Substitutions in a nanobody against a Gemmatimonas SRPBCC protein

The target is an SRPBCC domain-containing protein from Gemmatimonas, possibly one domain of it: MELSRIVHAPASAVFRMVNDPTKRDWAPERLYRITSALPPRFARLAFPDGSQAAIAIVRQGNTRTAVSVEHTMLPESVDADVLRRRWNDALAALSEALDSDWG

The starting nanobody, numbered sequentially along its chain, is: QVQLQESGGGLVQAGGSLRLSCAASGSLSSDAVTGWYRQAPGKQREFVAISNSEKSDYAGSVKGRFTISRDNAKNTVYLQMNSLEPEDTAVYYCNVIDEDRQYWGQGTQVTVSA

All structures and binding outcomes here are computed predictions, with no measured affinities behind them.

The first variant makes the substitution Asp31→Glu in the binder's CDR1. The model cannot place the starting design reliably on the target, so Asp31 has no contacts we can trust. The substitution is predicted to impair binding. Glutamate keeps the charge and adds a methylene, but this variant has no dependable placement either, so the loss goes unexplained.

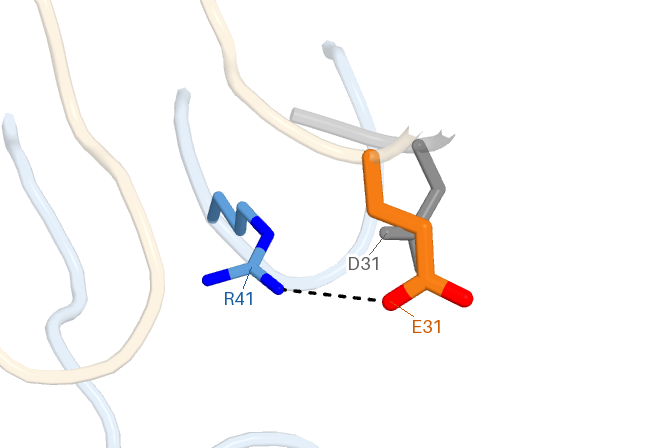
Asp31→Glu near the target's Arg41, with the old side chain in gray, the new one in orange and the target in blue. These views use one predicted model apiece and draw its polar contacts as dashes; some don't hold up in repeat predictions, and the text doesn't count them.

Asp31→Ile, again in the starting design, trades the same acid for a branched hydrocarbon. Predicted affinity decreases. The binding mode remains uncertain, and we can say only that aspartate fares better here than either a longer acid or this hydrophobic residue.

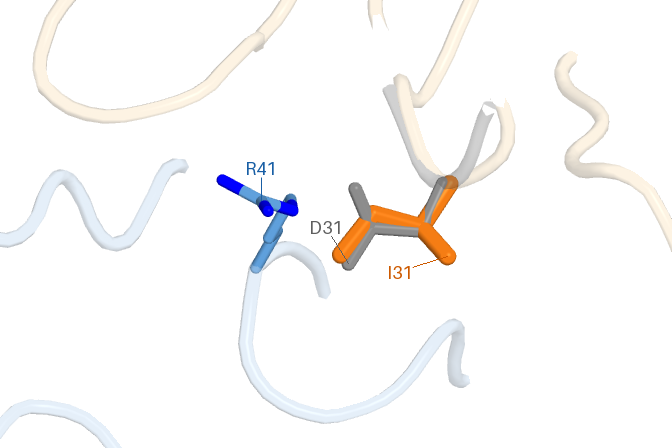
Asp31→Ile, shown with the target's Arg41.

In CDR3, Gln102→Met replaces an amide that has no established partner with a flexible, nonpolar side chain. The variant is less likely to bind, by the model. Its position on the target is too uncertain to suggest why.

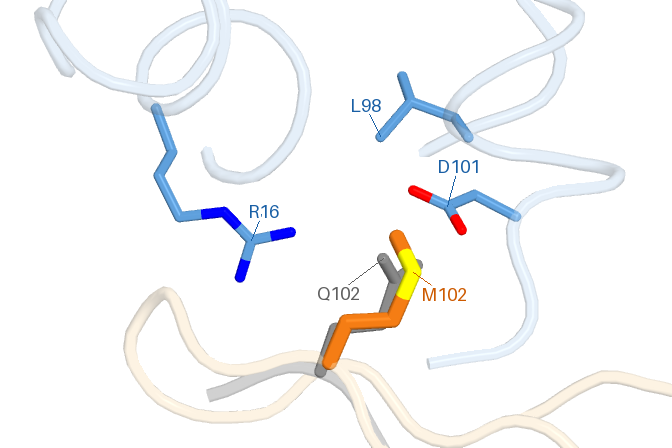
Gln102→Met, with the old binder laid onto the new pose and the target's Arg16, Leu98 and Asp101 drawn.

Asp57→Arg reverses a charge in CDR2, at another position with no known contacts so far. This is predicted to impair binding. No credible complex emerges, so we cannot separate the loss of the acid from the arrival of a long, basic side chain.

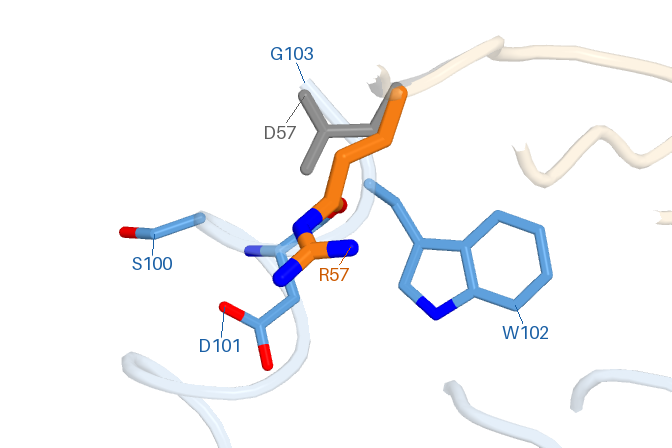
Asp57→Arg, with the old binder laid onto the new pose beside the target's Ser100, Asp101, Trp102 and Gly103.

Glu99→Gln removes a negative charge from CDR3 while keeping the shape of a side chain whose partners are still undefined. Predicted affinity falls. The charge may therefore be useful, although there is no reliable structure to show how.

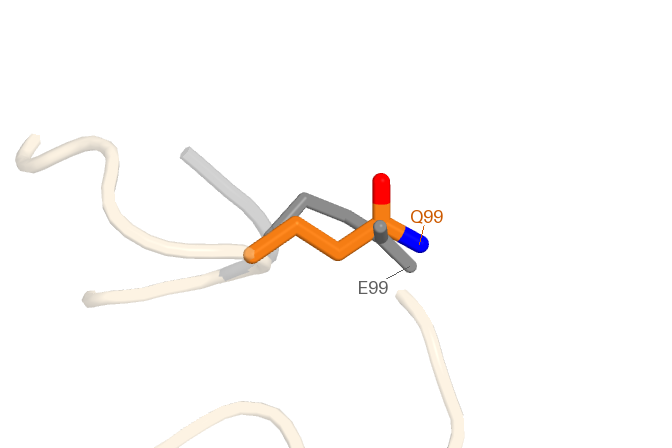
Glu99→Gln, with the old binder laid onto the new pose and no target residue close enough to draw.

Next door, Asp98→Phe puts an aromatic ring in place of another CDR3 acid with no assigned contacts. By the model, this variant is less likely to bind than the starting design. Its docking is again unresolved and offers no explanation.

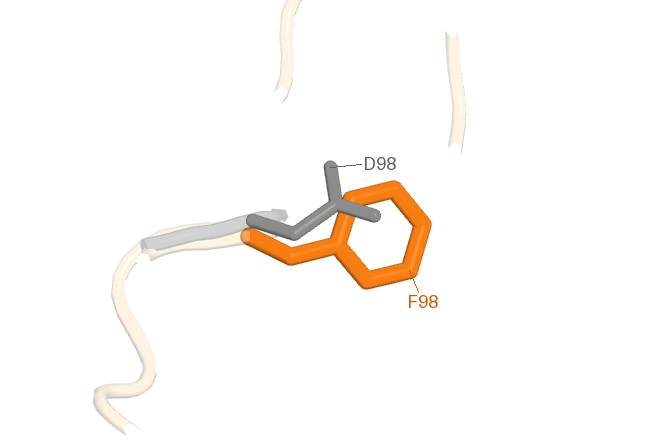
Asp98→Phe, with the old binder laid onto the new pose and no target residue within drawing distance.

Arg101→Gly removes a long, positively charged CDR3 side chain, also without a defined partner. The substitution is predicted to improve binding, and this becomes the best design so far. The nanobody now settles on the target's β-strands, around Leu38, Arg41, Phe42, Ala56 and Val58. Gly101 itself only grazes the target's Val58, so the benefit is probably indirect. Glycine may let the loop bend in a way other residues resist, and losing a positive charge may ease the approach to an arginine-rich surface.

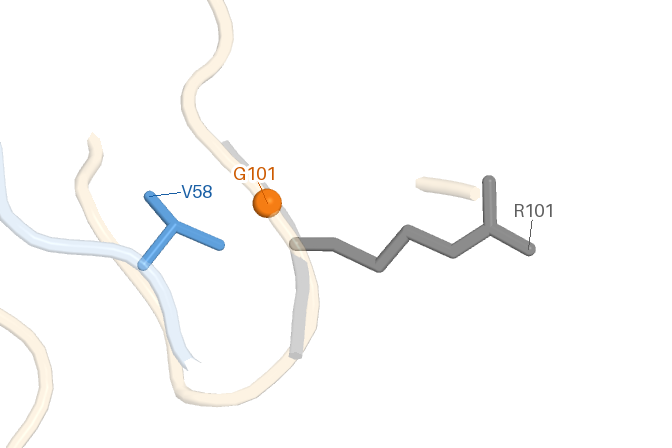
Arg101→Gly beside the target's Val58.

With Gly101 in place, the next variant combines Ile97→Ala and Asp100→Ile in CDR3. Ile97 rests against the target's Arg41, Phe42 and Ala56, while Asp100 only brushes Val58. Predicted affinity decreases sharply. The model can no longer place the binder with confidence. Shrinking Ile97 would plausibly leave a gap in the hydrophobic contact, but a β-branched residue at 100 could also disturb the loop, and the pair does not separate these effects.

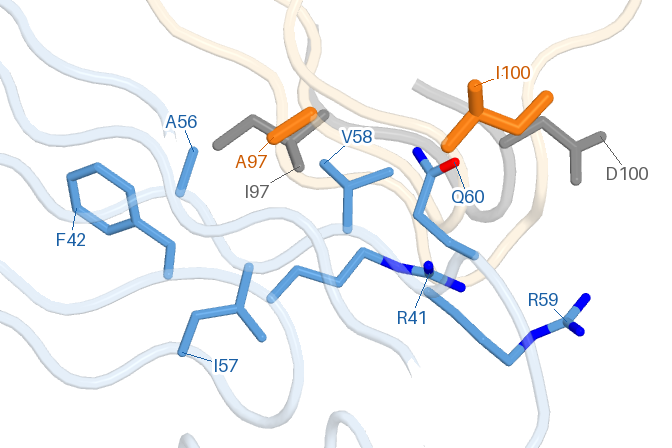
Ile97→Ala and Asp100→Ile, with the variant laid onto the earlier design's pose near the target's Arg41, Phe42 and Ala56 through Gln60.

Asp100→Tyr, on its own, puts a large aromatic residue where the aspartate lightly touches the target's Val58. Predicted affinity is essentially unchanged, and the substitution is not carried forward. The tyrosine makes the same marginal contact, which suggests that in this version of the loop neither side chain contributes much.

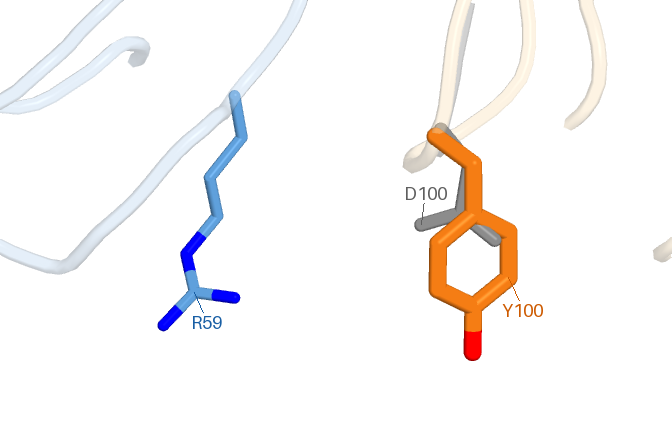
Asp100→Tyr, shown with the target's Arg59.

Lys55→Glu and Asp57→Phe come together in CDR2. Lys55 donates a hydrogen bond to the backbone of the target's Ala37 and lies against Leu38, and Asp57 hydrogen-bonds to Ser36. The variant is about as likely to bind, by the model, so the best design so far stays as it is. Both hydrogen bonds disappear: Glu55 just skims Ala37 and Leu38, while Phe57 lies across Ser36 and Leu38. The ring's new packing may offset the lost polar contacts, though neither substitution is tested alone.

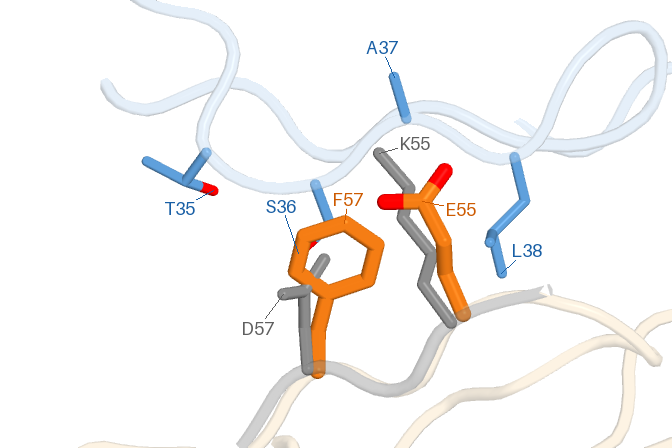
Lys55→Glu and Asp57→Phe along the target's Thr35, Ser36, Ala37 and Leu38.

Gly101→Asp adds a short acidic side chain where the glycine sits at the edge of the target's Val58. This is predicted to impair binding severely. The well-defined binding mode is lost. Since both arginine and aspartate do worse than glycine, removal of positive charge seems insufficient to explain glycine's advantage. Limited room or a need for backbone flexibility fits better.

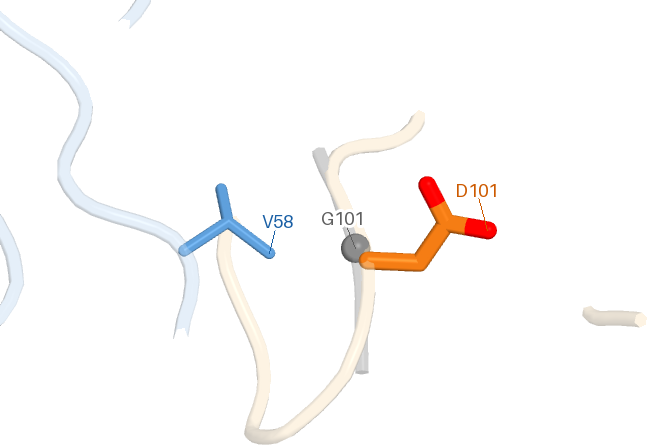
Gly101→Asp next to the target's Val58.

Asp57→Val replaces the binder's hydrogen-bonding partner for the target's Ser36 with a small, branched hydrophobe. Predicted affinity drops steeply. No dependable complex remains to inspect. Valine cannot make the hydrogen bond and may be too short to compensate by packing, as phenylalanine seemed to do alongside Glu55. Arginine also fared poorly here in the starting design, so size or polarity alone is unlikely to suffice.

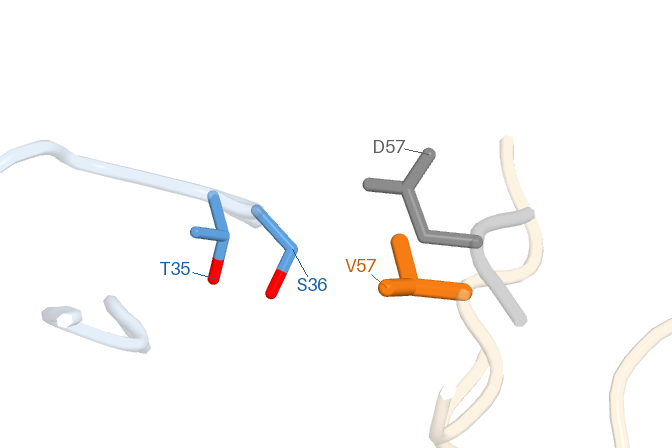
Asp57→Val near the target's Thr35 and Ser36.

Gln102→Leu changes a CDR3 residue that makes only glancing contact with the target's Ala56, Val58 and Ser68. It is predicted to leave binding much as it was, and glutamine is retained. Leucine does nestle against Ala56, a reasonable match of nonpolar groups, but this small patch apparently adds little.

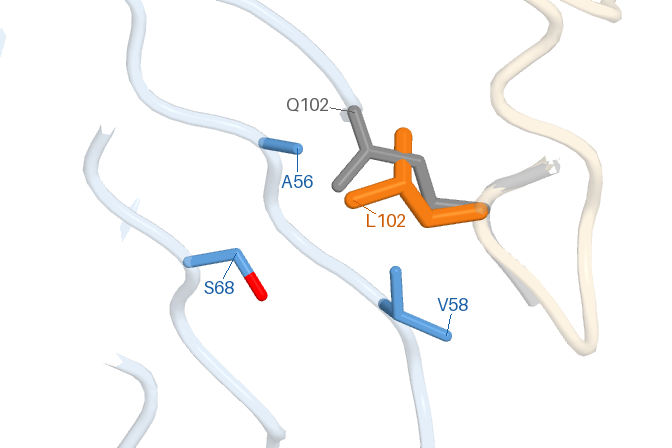
Gln102→Leu among the target's Ala56, Val58 and Ser68.

Gly101→Trp puts the largest side chain in place of the glycine bordering the target's Val58. The variant is less likely to bind, by the model. For all its area, the indole makes only faint contact with Val58 and Arg59, and the interface shifts elsewhere. The binder's Asp57 gains a salt bridge to the target's Arg44, and its Tyr58 gains a backbone hydrogen bond to the same arginine. The binder's Gln44 moves its hydrogen bond from the backbone of the target's Met73 to that of Met1. Meanwhile, the binder's Val33 and Ile97 both lose their packing against the target's Phe42. The new polar contacts probably do not repay that loss, and glycine remains the best residue tried at 101.

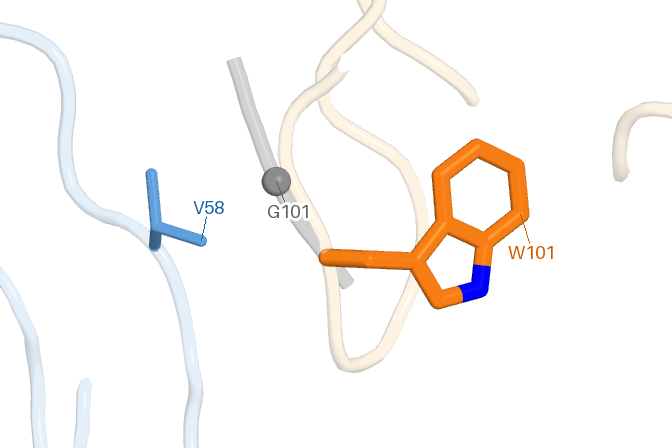
Gly101→Trp, shown with the target's Val58.

The next variant pairs Val33→Leu in CDR1 with Asn52→Lys in CDR2. Val33 fits against the target's Leu38, Arg41 and Phe42, and Asn52 also leans on Leu38. Together they are predicted to impair binding greatly. The binder no longer has a reliable position. Both replacements are longer and may crowd a snug region, and the lysine brings positive charge toward a basic surface. Either or both could be responsible.

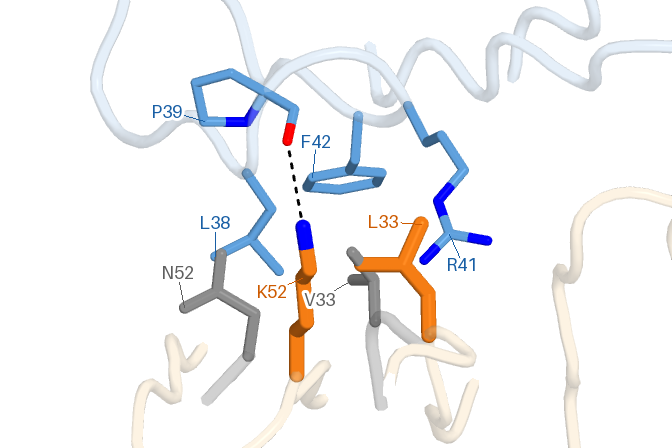
Val33→Leu and Asn52→Lys around the target's Leu38, Pro39, Arg41 and Phe42.

Glu99→Asp shortens a CDR3 acid that is only loosely in touch with the target's Arg41, Val58 and Arg59. Predicted affinity increases, and Asp99 joins Gly101 in the best design so far. Asp99 forms a salt bridge with Arg41, and the binder's neighboring Asp98 gains one with the same arginine. The shorter side chain probably holds its carboxylate in a better position, with less flexibility to give up on binding. Taken with the earlier loss for glutamine, this suggests that both charge and length matter at 99.

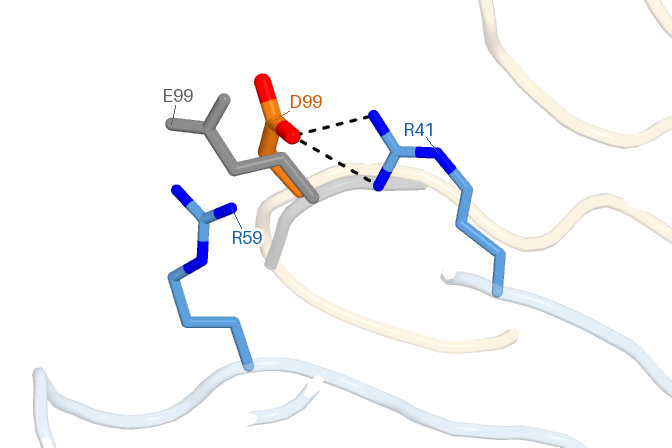
Glu99→Asp with the target's Arg41 and Arg59.

On this background, Gln102→Arg brings a positive charge to the position that lightly contacts the target's Ala56, Val58 and Ser68. It is predicted to impair binding. Arg102 does lie against Ala56 and form a salt bridge with the target's Glu70, but the interface rearranges much as it did with Trp101. The binder's Asp57 pairs with the target's Arg44, its Gln44 switches from Met73 to Met1, and its Phe47 meets the target's Phe42. Once again the binder's Val33 and Ile97 come away from Phe42. An attractive local salt bridge seems to be bought at the expense of more valuable packing.

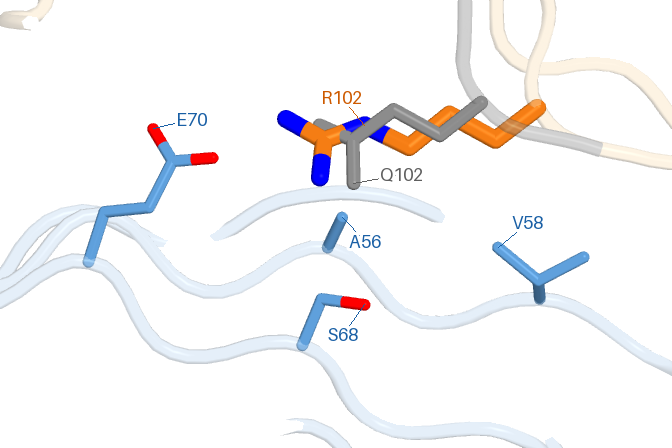
Gln102→Arg among the target's Ala56, Val58, Ser68 and Glu70.

Asp98→Ala and Asp100→Tyr together remove the acids on either side of Asp99. Asp98 holds the target's Arg41 through a salt bridge and a backbone hydrogen bond, whereas Asp100 has just a fleeting contact with Val58. Predicted affinity increases greatly, and both substitutions are kept. Ala98 stays only lightly in touch with Arg41 and Val58. Tyr100, however, makes a backbone-to-backbone hydrogen bond with the target's Arg59, forms another hydrogen bond to that residue and rests against Gln60. Asp99 now lies along Arg59 as well. Thinning out the adjacent negative charges may let the loop settle against this strand. Tyr100 alone made no difference when the binder had Asp98 and Glu99, and Ala98 is never tested alone, so the gain belongs to the pair in this setting.

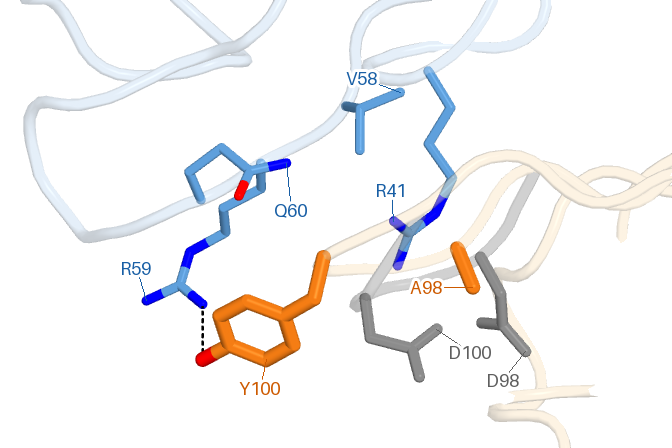
Asp98→Ala and Asp100→Tyr with the target's Arg41, Val58, Arg59 and Gln60.

That variant is the best overall. It carries Asp98→Ala, Glu99→Asp, Asp100→Tyr and Arg101→Gly, all in CDR3. It has a confidently modelled interface and is predicted to bind far better than the starting design.

Its sequence is: QVQLQESGGGLVQAGGSLRLSCAASGSLSSDAVTGWYRQAPGKQREFVAISNSEKSDYAGSVKGRFTISRDNAKNTVYLQMNSLEPEDTAVYYCNVIADYGQYWGQGTQVTVSA

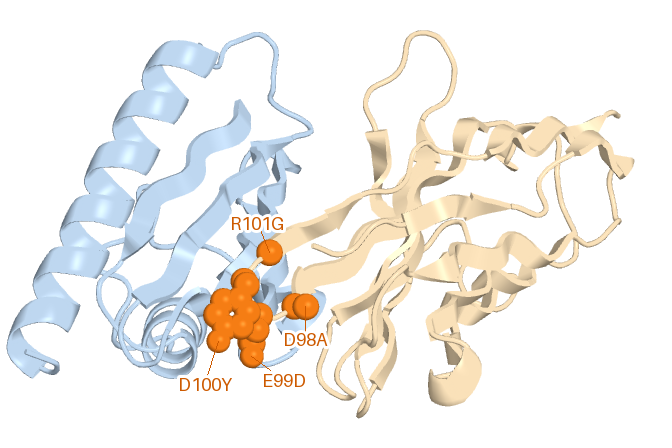
The final complex, with the target in pale blue, the binder in pale orange and the side chains that differ from the start as orange spheres.

The predictions favor a binder that covers the target's Leu38 and Phe42 with closely fitted aliphatic side chains. The binder's Val33 and Ile50 touch both, Ile97 spans Arg41, Phe42 and Ala56, and Asn52 adjoins Leu38. Around this patch, the target's arginines suit short, well-placed acids: the binder's Asp31 pairs with Arg41, and its Asp99 with both Arg41 and Arg59. More acid is not necessarily better, since the preferred CDR3 flanks Asp99 with a small Ala98 and with a Tyr100 that engages Arg59 and Gln60, followed by glycine at 101.

At the rim, the binder's Lys55 and Asp57 supply hydrogen bonds to the target's Ala37 backbone and Ser36, although the Glu55 and Phe57 pair serves about as well. The framework also takes part, with Tyr37 hydrogen-bonding to the target's Arg44, Phe47 lying against it, and Arg45 pairing with the target's Glu70. These framework positions and Ile50 are never varied, so their importance rests on the modelled structure alone.

The predictions argue against charged or bulky residues at the binder's position 101, a neutral amide at 99, valine at 57 and arginine at 102. They also suggest caution in resizing Val33 or Ile97, though each was changed only as part of a pair. They do not favor new salt bridges that come at the cost of the packing of Val33 and Ile97 against the target's Phe42.